Biochemist: What surface does the binder cover on this target, a bacterial DUF2911 domain-containing protein?

Structural biologist: It lies across a set of loops carrying a mix of hydrophobic, polar and charged side chains. The structures and binding effects we discuss all come from a prediction model, not from laboratory tests.

Biochemist: The target sequence is: MAQATQSFAKRPLGPLSPRDTARATIGGAEVWIDYSRPSRRGRDIFGALEPWNKVWRTGANAATQLNTTADLVVGGATVPAGKYTLWTLPSPSGWKLIINKETGQWGTEYHEERDLVRVDAKVETLASPIEQFTIAFDSGLLTFAWDKTRYSVVVAKK

The starting design, a helical minibinder of 74 residues, is: DKLLREIFKKAKKLKTIEEAQKFLEEVLSNPDLSDRAKYIAYEMIVEVFAENNGITESEYEELVKIAKKHISFL

Predicted structure:
Amino acid sequence: MAQATQSFAKRPLGPLSPRDTARATIGGAEVWIDYSRPSRRGRDIFGALEPWNKVWRTGANAATQLNTTADLVVGGATVPAGKYTLWTLPSPSGWKLIINKETGQWGTEYHEERDLVRVDAKVETLASPIEQFTIAFDSGLLTFAWDKTRYSVVVAKK
Amino acid sequence: DKLLREIFKKAKKLKTIEEAQKFLEEVLSNPDLSDRAKYIAYEMIVEVFAENNGITESEYEELVKIAKKHISFL
């Protein structure tokens, strides 16, 4: 009873950016993305917390990892079967999704020379902010949403 | 980055909120770090500590208060 009446100020929050998996079957291929899901927590995100024109880890903590059992076309570029990390270049002039060949690292370790491709993303401004960063597969799109921004690329089996 | 990897290693060893507060203050007081570098270090320390040990809301707010003293865009 006493535990149930404690204020939130004393309660453990648990992980601030819990790990999650977005998953799809695309043309018979298994595709999944392991990532950590940061929350806004009262902060302005793109253009503030995550500055324009600087590469963002596309999540939190350990790098966001894309895994695919078959060759894909992502945003018009071929991505061979394998494992990659995902990064984002947020920009007022157009957002890019970056697919990088380095895997297994913390999200502070971005090395541009290991990029496979950078592809243009379609960007939408949302009417209401999304509190927790979310990656999803939706009808041939790979989507990323946080705060008042959703960006997406077309994804298909090659 | 070598410095960020050293900060990560030390962050993993933190066991108490008092240790986390002290370490965060030490790192963010380094005048050679840009505001951006300080933010990256702050995020790493807080996230790693919370993952390993758990964190209460009041403890989180105290770490945020420290970060706001040192990072102008927060």

Each variant is compared with its parent, the best design so far. What happens with E47Y and V48I together?

Structural biologist: Both sit in the binder's third helix. Glu47 rests against the target's Leu16 and Asn61 and hydrogen bonds to Ser17 and Asn61, while Val48 leans on the target's Trp106. Predicted affinity decreases sharply, and the model cannot place the variant with confidence. A bulky ring may disrupt the hydrogen bonds, or isoleucine may crowd the tryptophan, but the pair doesn't separate these possibilities.

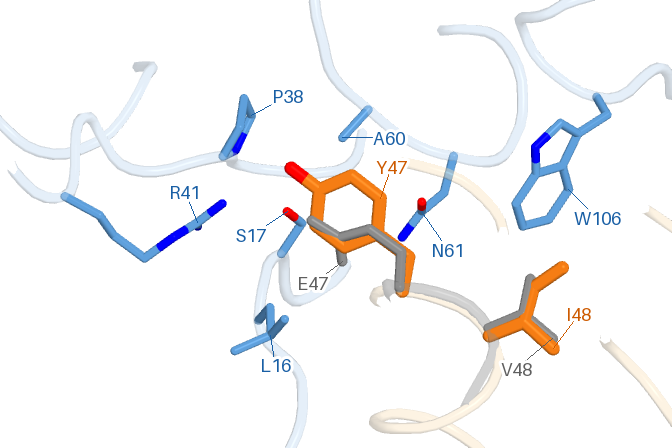
E47Y and V48I overlaid on the parent's pose near the target's Leu16, Ser17, Asn61 and Trp106, with old side chains gray, new ones orange and target residues blue. Here and below, any dashes link polar atoms that lie close in one sampled model; the text goes by what most predictions agree on, which may be fewer bonds.

Biochemist: How does E43R fare?

Structural biologist: Glu43, also in the third helix, forms a salt bridge with the target's Arg57, though it lies near the like charge of the target's Glu50. The change is predicted to be very harmful, and no reliable pose emerges. Facing Arg57 with another positive charge probably costs more than any relief near Glu50 is worth.

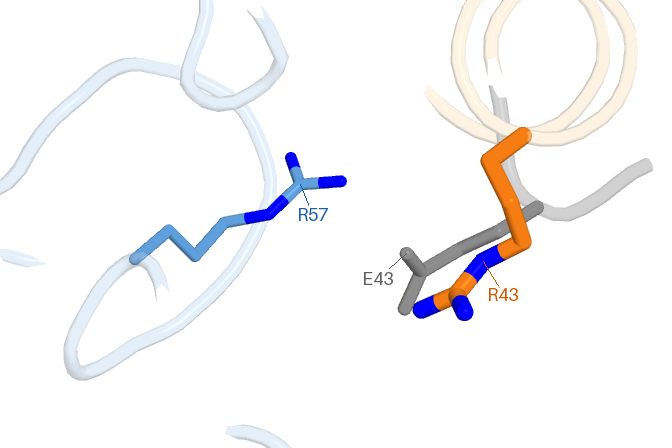
E43R beside the target's Arg57.

Biochemist: What about E57Y?

Structural biologist: The binder's Glu57, in the fourth helix, lies against the target's Leu13. With tyrosine there, predicted affinity decreases. The new residue keeps that contact, reaches the target's Phe8 and makes a backbone hydrogen bond with its Arg11. These contacts don't explain the loss, a reminder that touching more of the target need not improve a design.

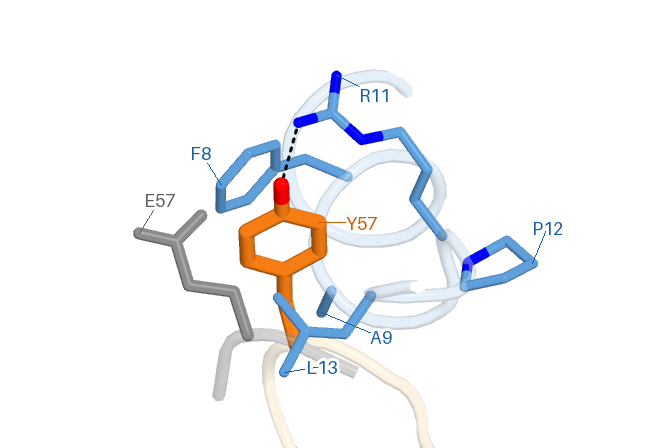
E57Y with the target's Phe8, Arg11 and Leu13.

Biochemist: And D1Y, at the binder's N-terminus?

Structural biologist: Asp1 only grazes the target's Glu109. The change is predicted to be harmful. Tyrosine is just as loosely engaged with Glu109, so the interface offers no clear reason. Acidic residues often stabilize the start of a helix, and that benefit may be lost.

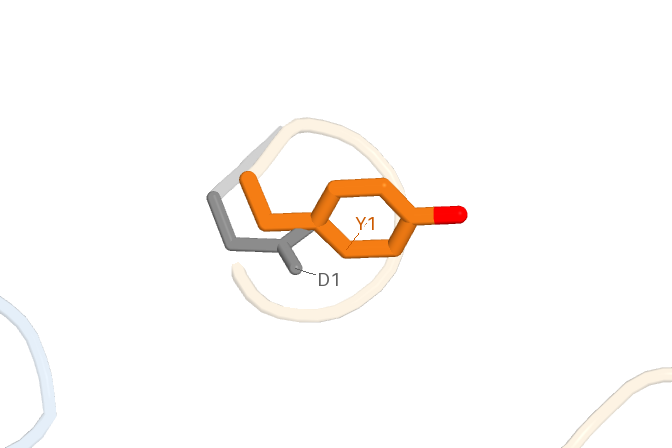
D1Y, with no target residue close enough to be drawn.

Biochemist: What does E51R do?

Structural biologist: Glu51, in the binder's third helix, has no consistent contact with the target. Predicted affinity falls steeply, and the binder's placement becomes uncertain. No lost contact accounts for this. Reversing the charge might upset the local electrostatics, or the longer side chain might get in the way.

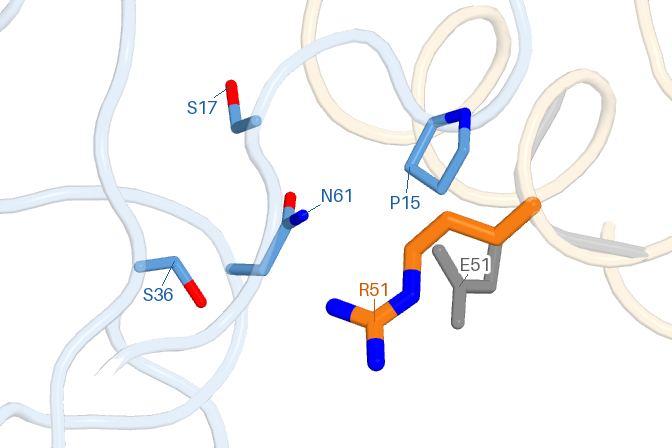
E51R overlaid on the parent's pose near the target's Pro15, Ser17, Ser36 and Asn61.

Biochemist: Back at the binder's position 57, what about E57K?

Structural biologist: The parent still has Glu57 against the target's Leu13. Lysine is predicted to be harmful, and it only brushes that leucine. Poorer packing could contribute, but tyrosine keeps the packing and also loses ground. Both remove a negative charge, which may be the common cause.

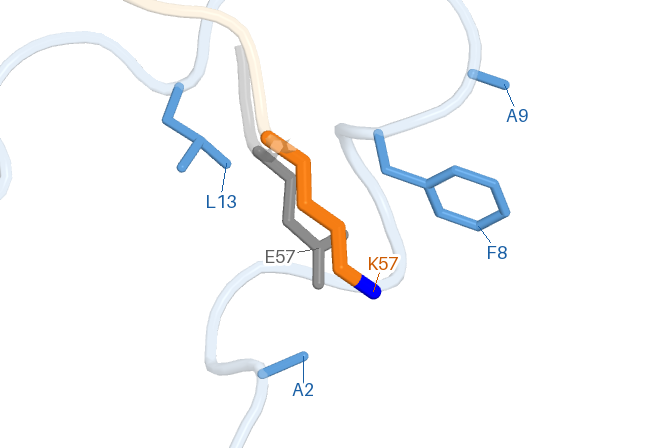
E57K near the target's Phe8, Ala9 and Leu13.

Biochemist: How do F8L and Y60F do as a pair?

Structural biologist: The binder's Phe8, in the first helix, meets the target's Trp106. Tyr60, in the fourth, nestles against the target's Leu13, Leu16 and Arg41, and hydrogen bonds to that arginine. Predicted affinity increases, and this variant becomes the parent. Leu8 still meets Trp106, and Phe60 keeps the same neighbors without the hydrogen bond. The binder's Asp1 also comes near the like charge of the target's Glu109. Both new residues preserve hydrophobic packing, but this variant alone can't assign the credit.

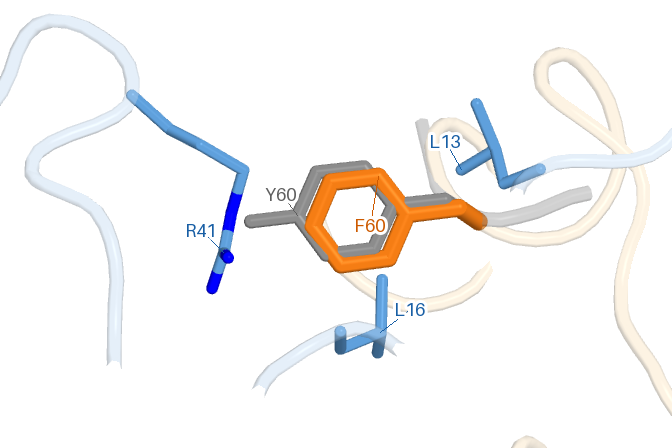
Y60F among the target's Leu13, Leu16 and Arg41.

Biochemist: What comes of R5Y with E47I?

Structural biologist: Arg5, in the binder's first helix, lies against the target's Glu109 and forms a salt bridge with it. Glu47 is the hydrogen-bonding partner of the target's Ser17 and Asn61. The pair is predicted to be very harmful, leaving no trustworthy pose. Tyrosine cannot make a salt bridge and isoleucine's side chain cannot hydrogen bond, so either change could be responsible.

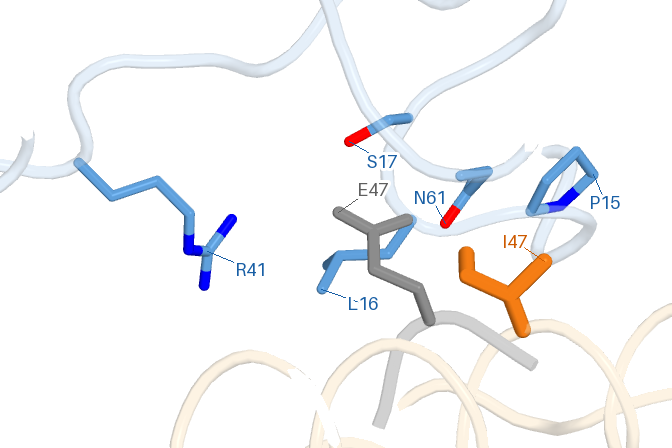
E47I near the target's Leu16, Ser17 and Asn61.

Biochemist: And V46T with F60D?

Structural biologist: The binder's Val46, in the third helix, lightly touches the target's Leu16, while Phe60 sits against Leu13, Leu16 and Arg41. Predicted affinity decreases greatly, with no dependable placement. Aspartate might seem a match for Arg41, but it trades a broad ring for a small charge beside leucines. That is the likelier culprit, although V46T isn't tested separately.

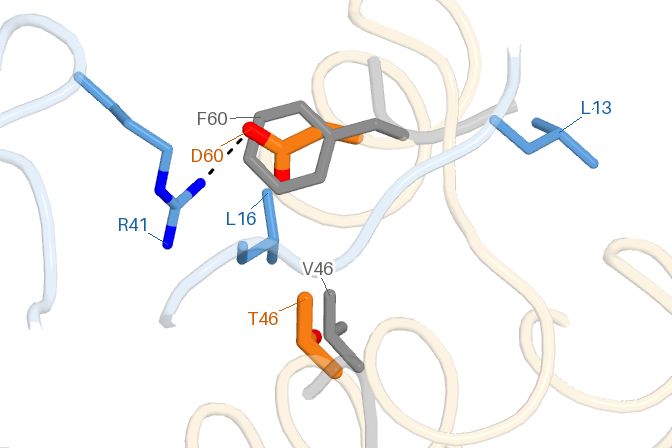
F60D and V46T with the target's Leu13, Leu16 and Arg41.

Biochemist: What does L8K do?

Structural biologist: The binder's Leu8 rests on the target's Trp106. Lysine is predicted to be strongly harmful, and the model no longer settles on a pose. Lysine can pair with aromatic rings, but phenylalanine and leucine both support a complex here, suggesting that this spot suits a nonpolar group and penalizes a partly buried charge.

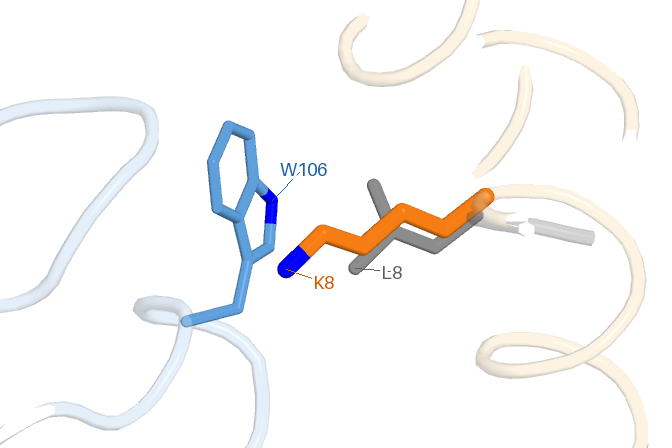
L8K beside the target's Trp106.

Biochemist: How about E43F and M44S?

Structural biologist: Glu43 makes the salt bridge to the target's Arg57, and its neighbor Met44 contacts the target's Thr108. There is a large decrease in predicted affinity, and the pose is unresolved. Losing the acid would fit the E43R result, but shrinking methionine to serine could also leave a gap.

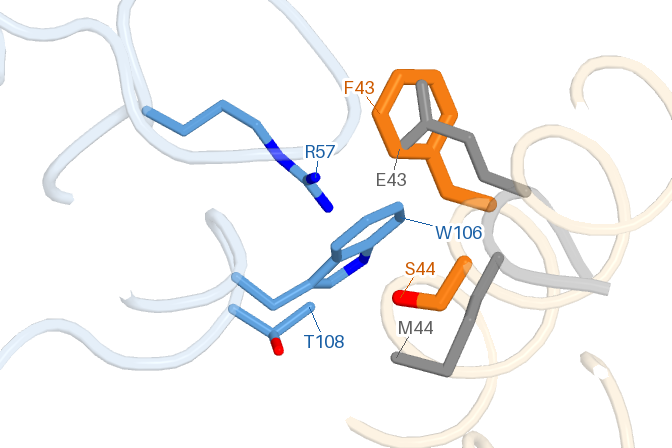
E43F and M44S near the target's Arg57, Trp106 and Thr108.

Biochemist: What happens with F60Y?

Structural biologist: The parent's Phe60 lies against the target's Leu13, Leu16 and Arg41. Restoring tyrosine is predicted to be helpful, and this variant becomes the parent. The ring keeps those neighbors, but the earlier hydrogen bond to Arg41 doesn't reappear, so the contacts don't explain the gain. The design now differs from the start only by F8L, which points to that change as the useful half of the earlier pair. Leucine may simply fit Trp106 better.

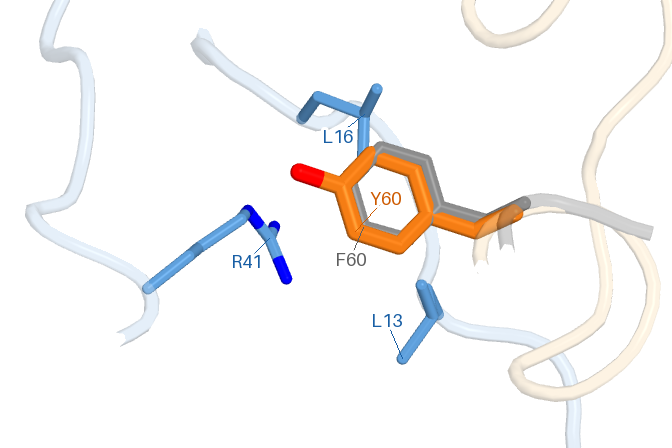
F60Y among the target's Leu13, Leu16 and Arg41.

Biochemist: What about Y39D?

Structural biologist: Tyr39, in the binder's third helix, covers the target's Leu49. Aspartate is predicted to be very harmful, and the binder has no well-defined position. A short, charged side chain is probably a poor substitute for an aromatic face against leucine.

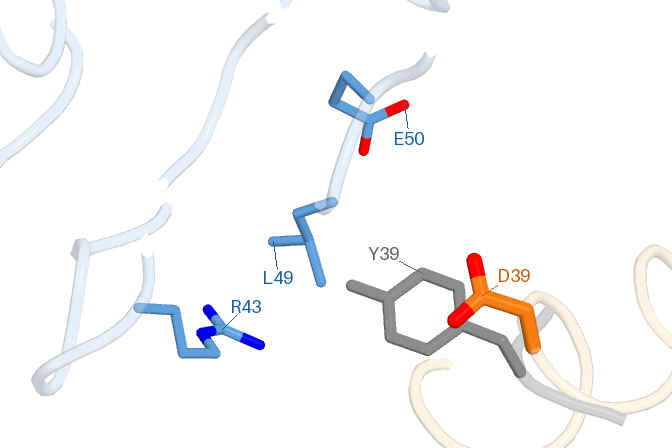
Y39D overlaid on the parent's pose near the target's Arg43, Leu49 and Glu50.

Biochemist: And E47Y by itself?

Structural biologist: In this parent, Glu47 touches the target's Leu16 and Asn61 and hydrogen bonds to Asn61 and to both the side chain and backbone of Ser17. Predicted affinity drops sharply, again without a credible pose. So tyrosine is enough to do the damage without V48I, at least in this parent. A carboxylate can accept several hydrogen bonds in a small space, which neither tyrosine nor isoleucine is likely to reproduce.

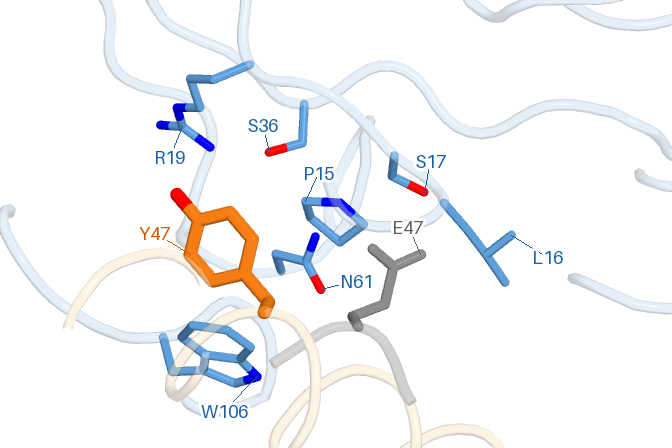
E47Y near the target's Leu16, Ser17 and Asn61.

Biochemist: How does R36H fare?

Structural biologist: The binder's Arg36, early in the third helix, hydrogen bonds to the backbone of the target's Leu49, forms a salt bridge with Glu50 and rests on Pro51. The change is predicted to be severely harmful. Histidine retains only the Pro51 contact. Being shorter and mostly uncharged, it probably cannot supply arginine's polar interactions.

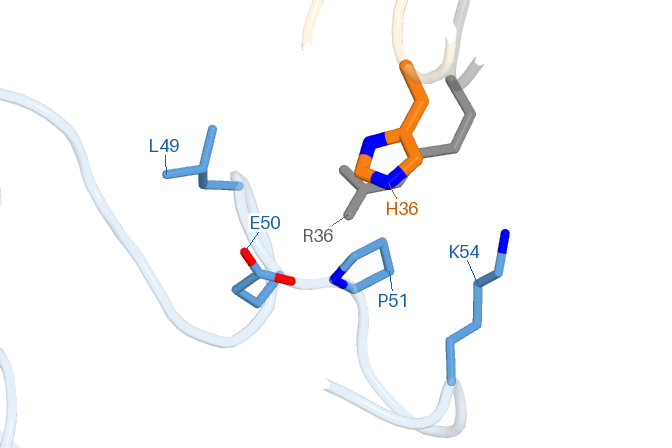
R36H with the target's Leu49, Glu50 and Pro51.

Biochemist: What does I40Y do?

Structural biologist: Ile40, a turn further along that helix, hardly reaches the target's Thr108. Predicted affinity increases, and this variant is carried forward as the parent. Tyr40 sits properly against Thr108, so the larger side chain plausibly fills unused space. Meanwhile the binder's Arg36 loses its salt bridge to the target's Glu50. That suggests the histidine's trouble lies at least partly in the missing backbone hydrogen bond.

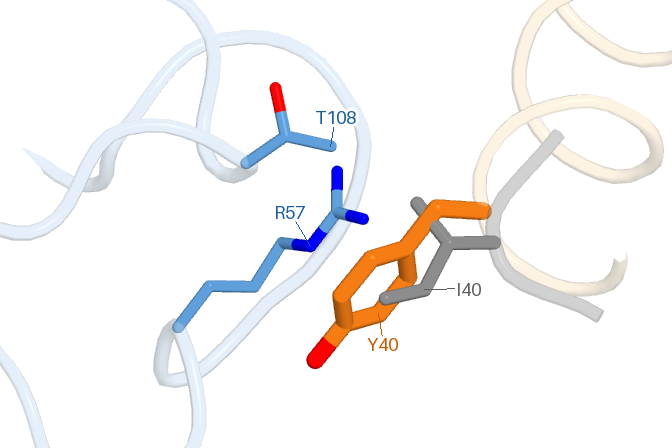
I40Y near the target's Arg57 and Thr108.

Biochemist: What about A37T with S58E?

Structural biologist: Ala37, in the binder's third helix, makes no regular contact with the target. Ser58, in the fourth, hydrogen bonds to the backbone of the target's Ala9 through both its own backbone and its side chain. The pair is predicted to be harmless, with affinity about unchanged, and the parent stays. Neither new residue engages the target steadily. The bonds to Ala9 may therefore be dispensable, unless something else in the variant offsets their loss.

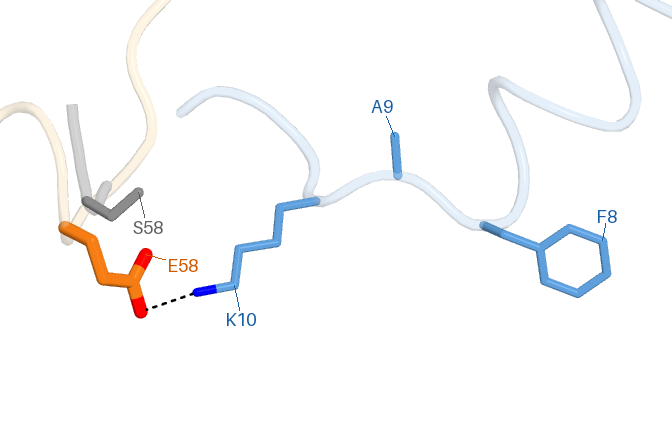
S58E near the target's Phe8, Ala9 and Lys10.

Biochemist: And Y39N with F73I?

Structural biologist: Tyr39 covers the target's Leu49, while Phe73, in the binder's C-terminal loop, just skims it. Predicted affinity decreases substantially, and the binder shifts. Asn39 hydrogen bonds to the target's Arg43, and Ile73 now lies against Leu49. The binder's Arg36 regains its salt bridge to the target's Glu50, and Tyr40 hydrogen bonds to Glu50 and contacts the target's Arg57. However, the binder's Glu47 loses side-chain hydrogen bonds to Ser17 and Asn61, and its Ala50 leaves the target's Leu16. The new contacts apparently don't repay those losses. Removing the Tyr39 ring is a plausible trigger, given Y39D, but F73I may contribute.

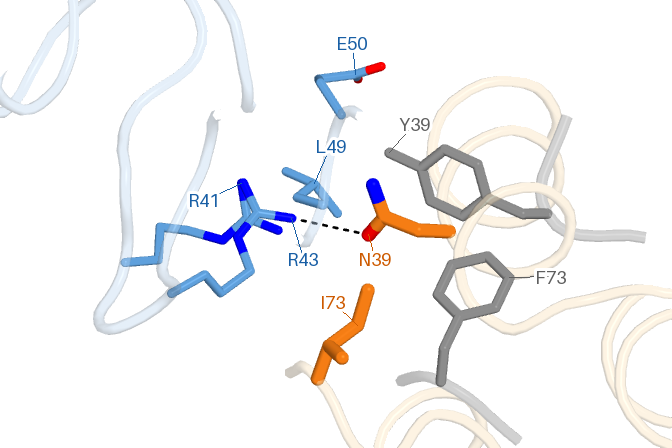
Y39N and F73I near the target's Arg41, Arg43, Leu49 and Glu50.

Biochemist: Which design comes out best overall?

Structural biologist: The one carrying F8L and I40Y, with Tyr60 as in the start. Its predicted affinity is far higher than the starting design's, and its interface is modelled with confidence.

Its sequence is: DKLLREILKKAKKLKTIEEAQKFLEEVLSNPDLSDRAKYYAYEMIVEVFAENNGITESEYEELVKIAKKHISFL

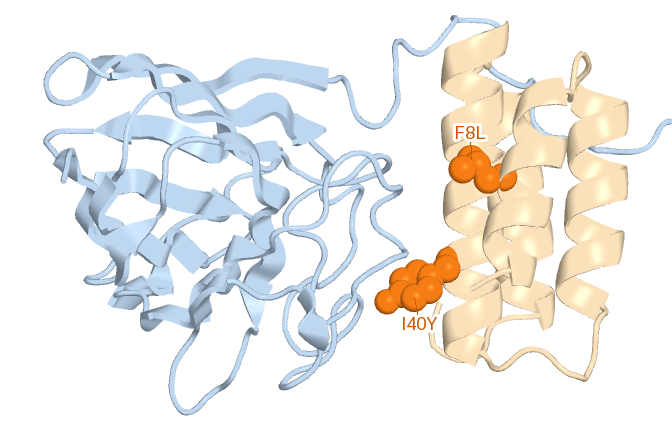
The final complex, with the target pale blue, the binder pale orange and the side chains that differ from the start as orange spheres.

Biochemist: So what does this target want from a binder?

Structural biologist: The predictions favor a third helix with well-matched polar groups: Glu47 for the target's Ser17 and Asn61, Glu43 for its Arg57, and Arg36 reaching the backbone of its Leu49. Around these they favor nonpolar packing, with the binder's Leu8 on Trp106, Tyr39 on Leu49, Tyr40 on Thr108, and Tyr60 against Leu13, Leu16 and Arg41. The binder's Arg5 also pairs with the target's Glu109, though its contribution is never isolated.

They disfavor replacing Glu47 with a bulky residue, shortening Arg36, or putting a charge at the binder's positions 8 or 39, and probably 60. They also favor keeping the binder's acids, avoiding positive charges at 43, 51 and 57 and tyrosine at 1 and 57. Added bulk is predicted to pay at position 40, where it turns a marginal contact into a snug one while preserving the hydrogen bonds of Glu47.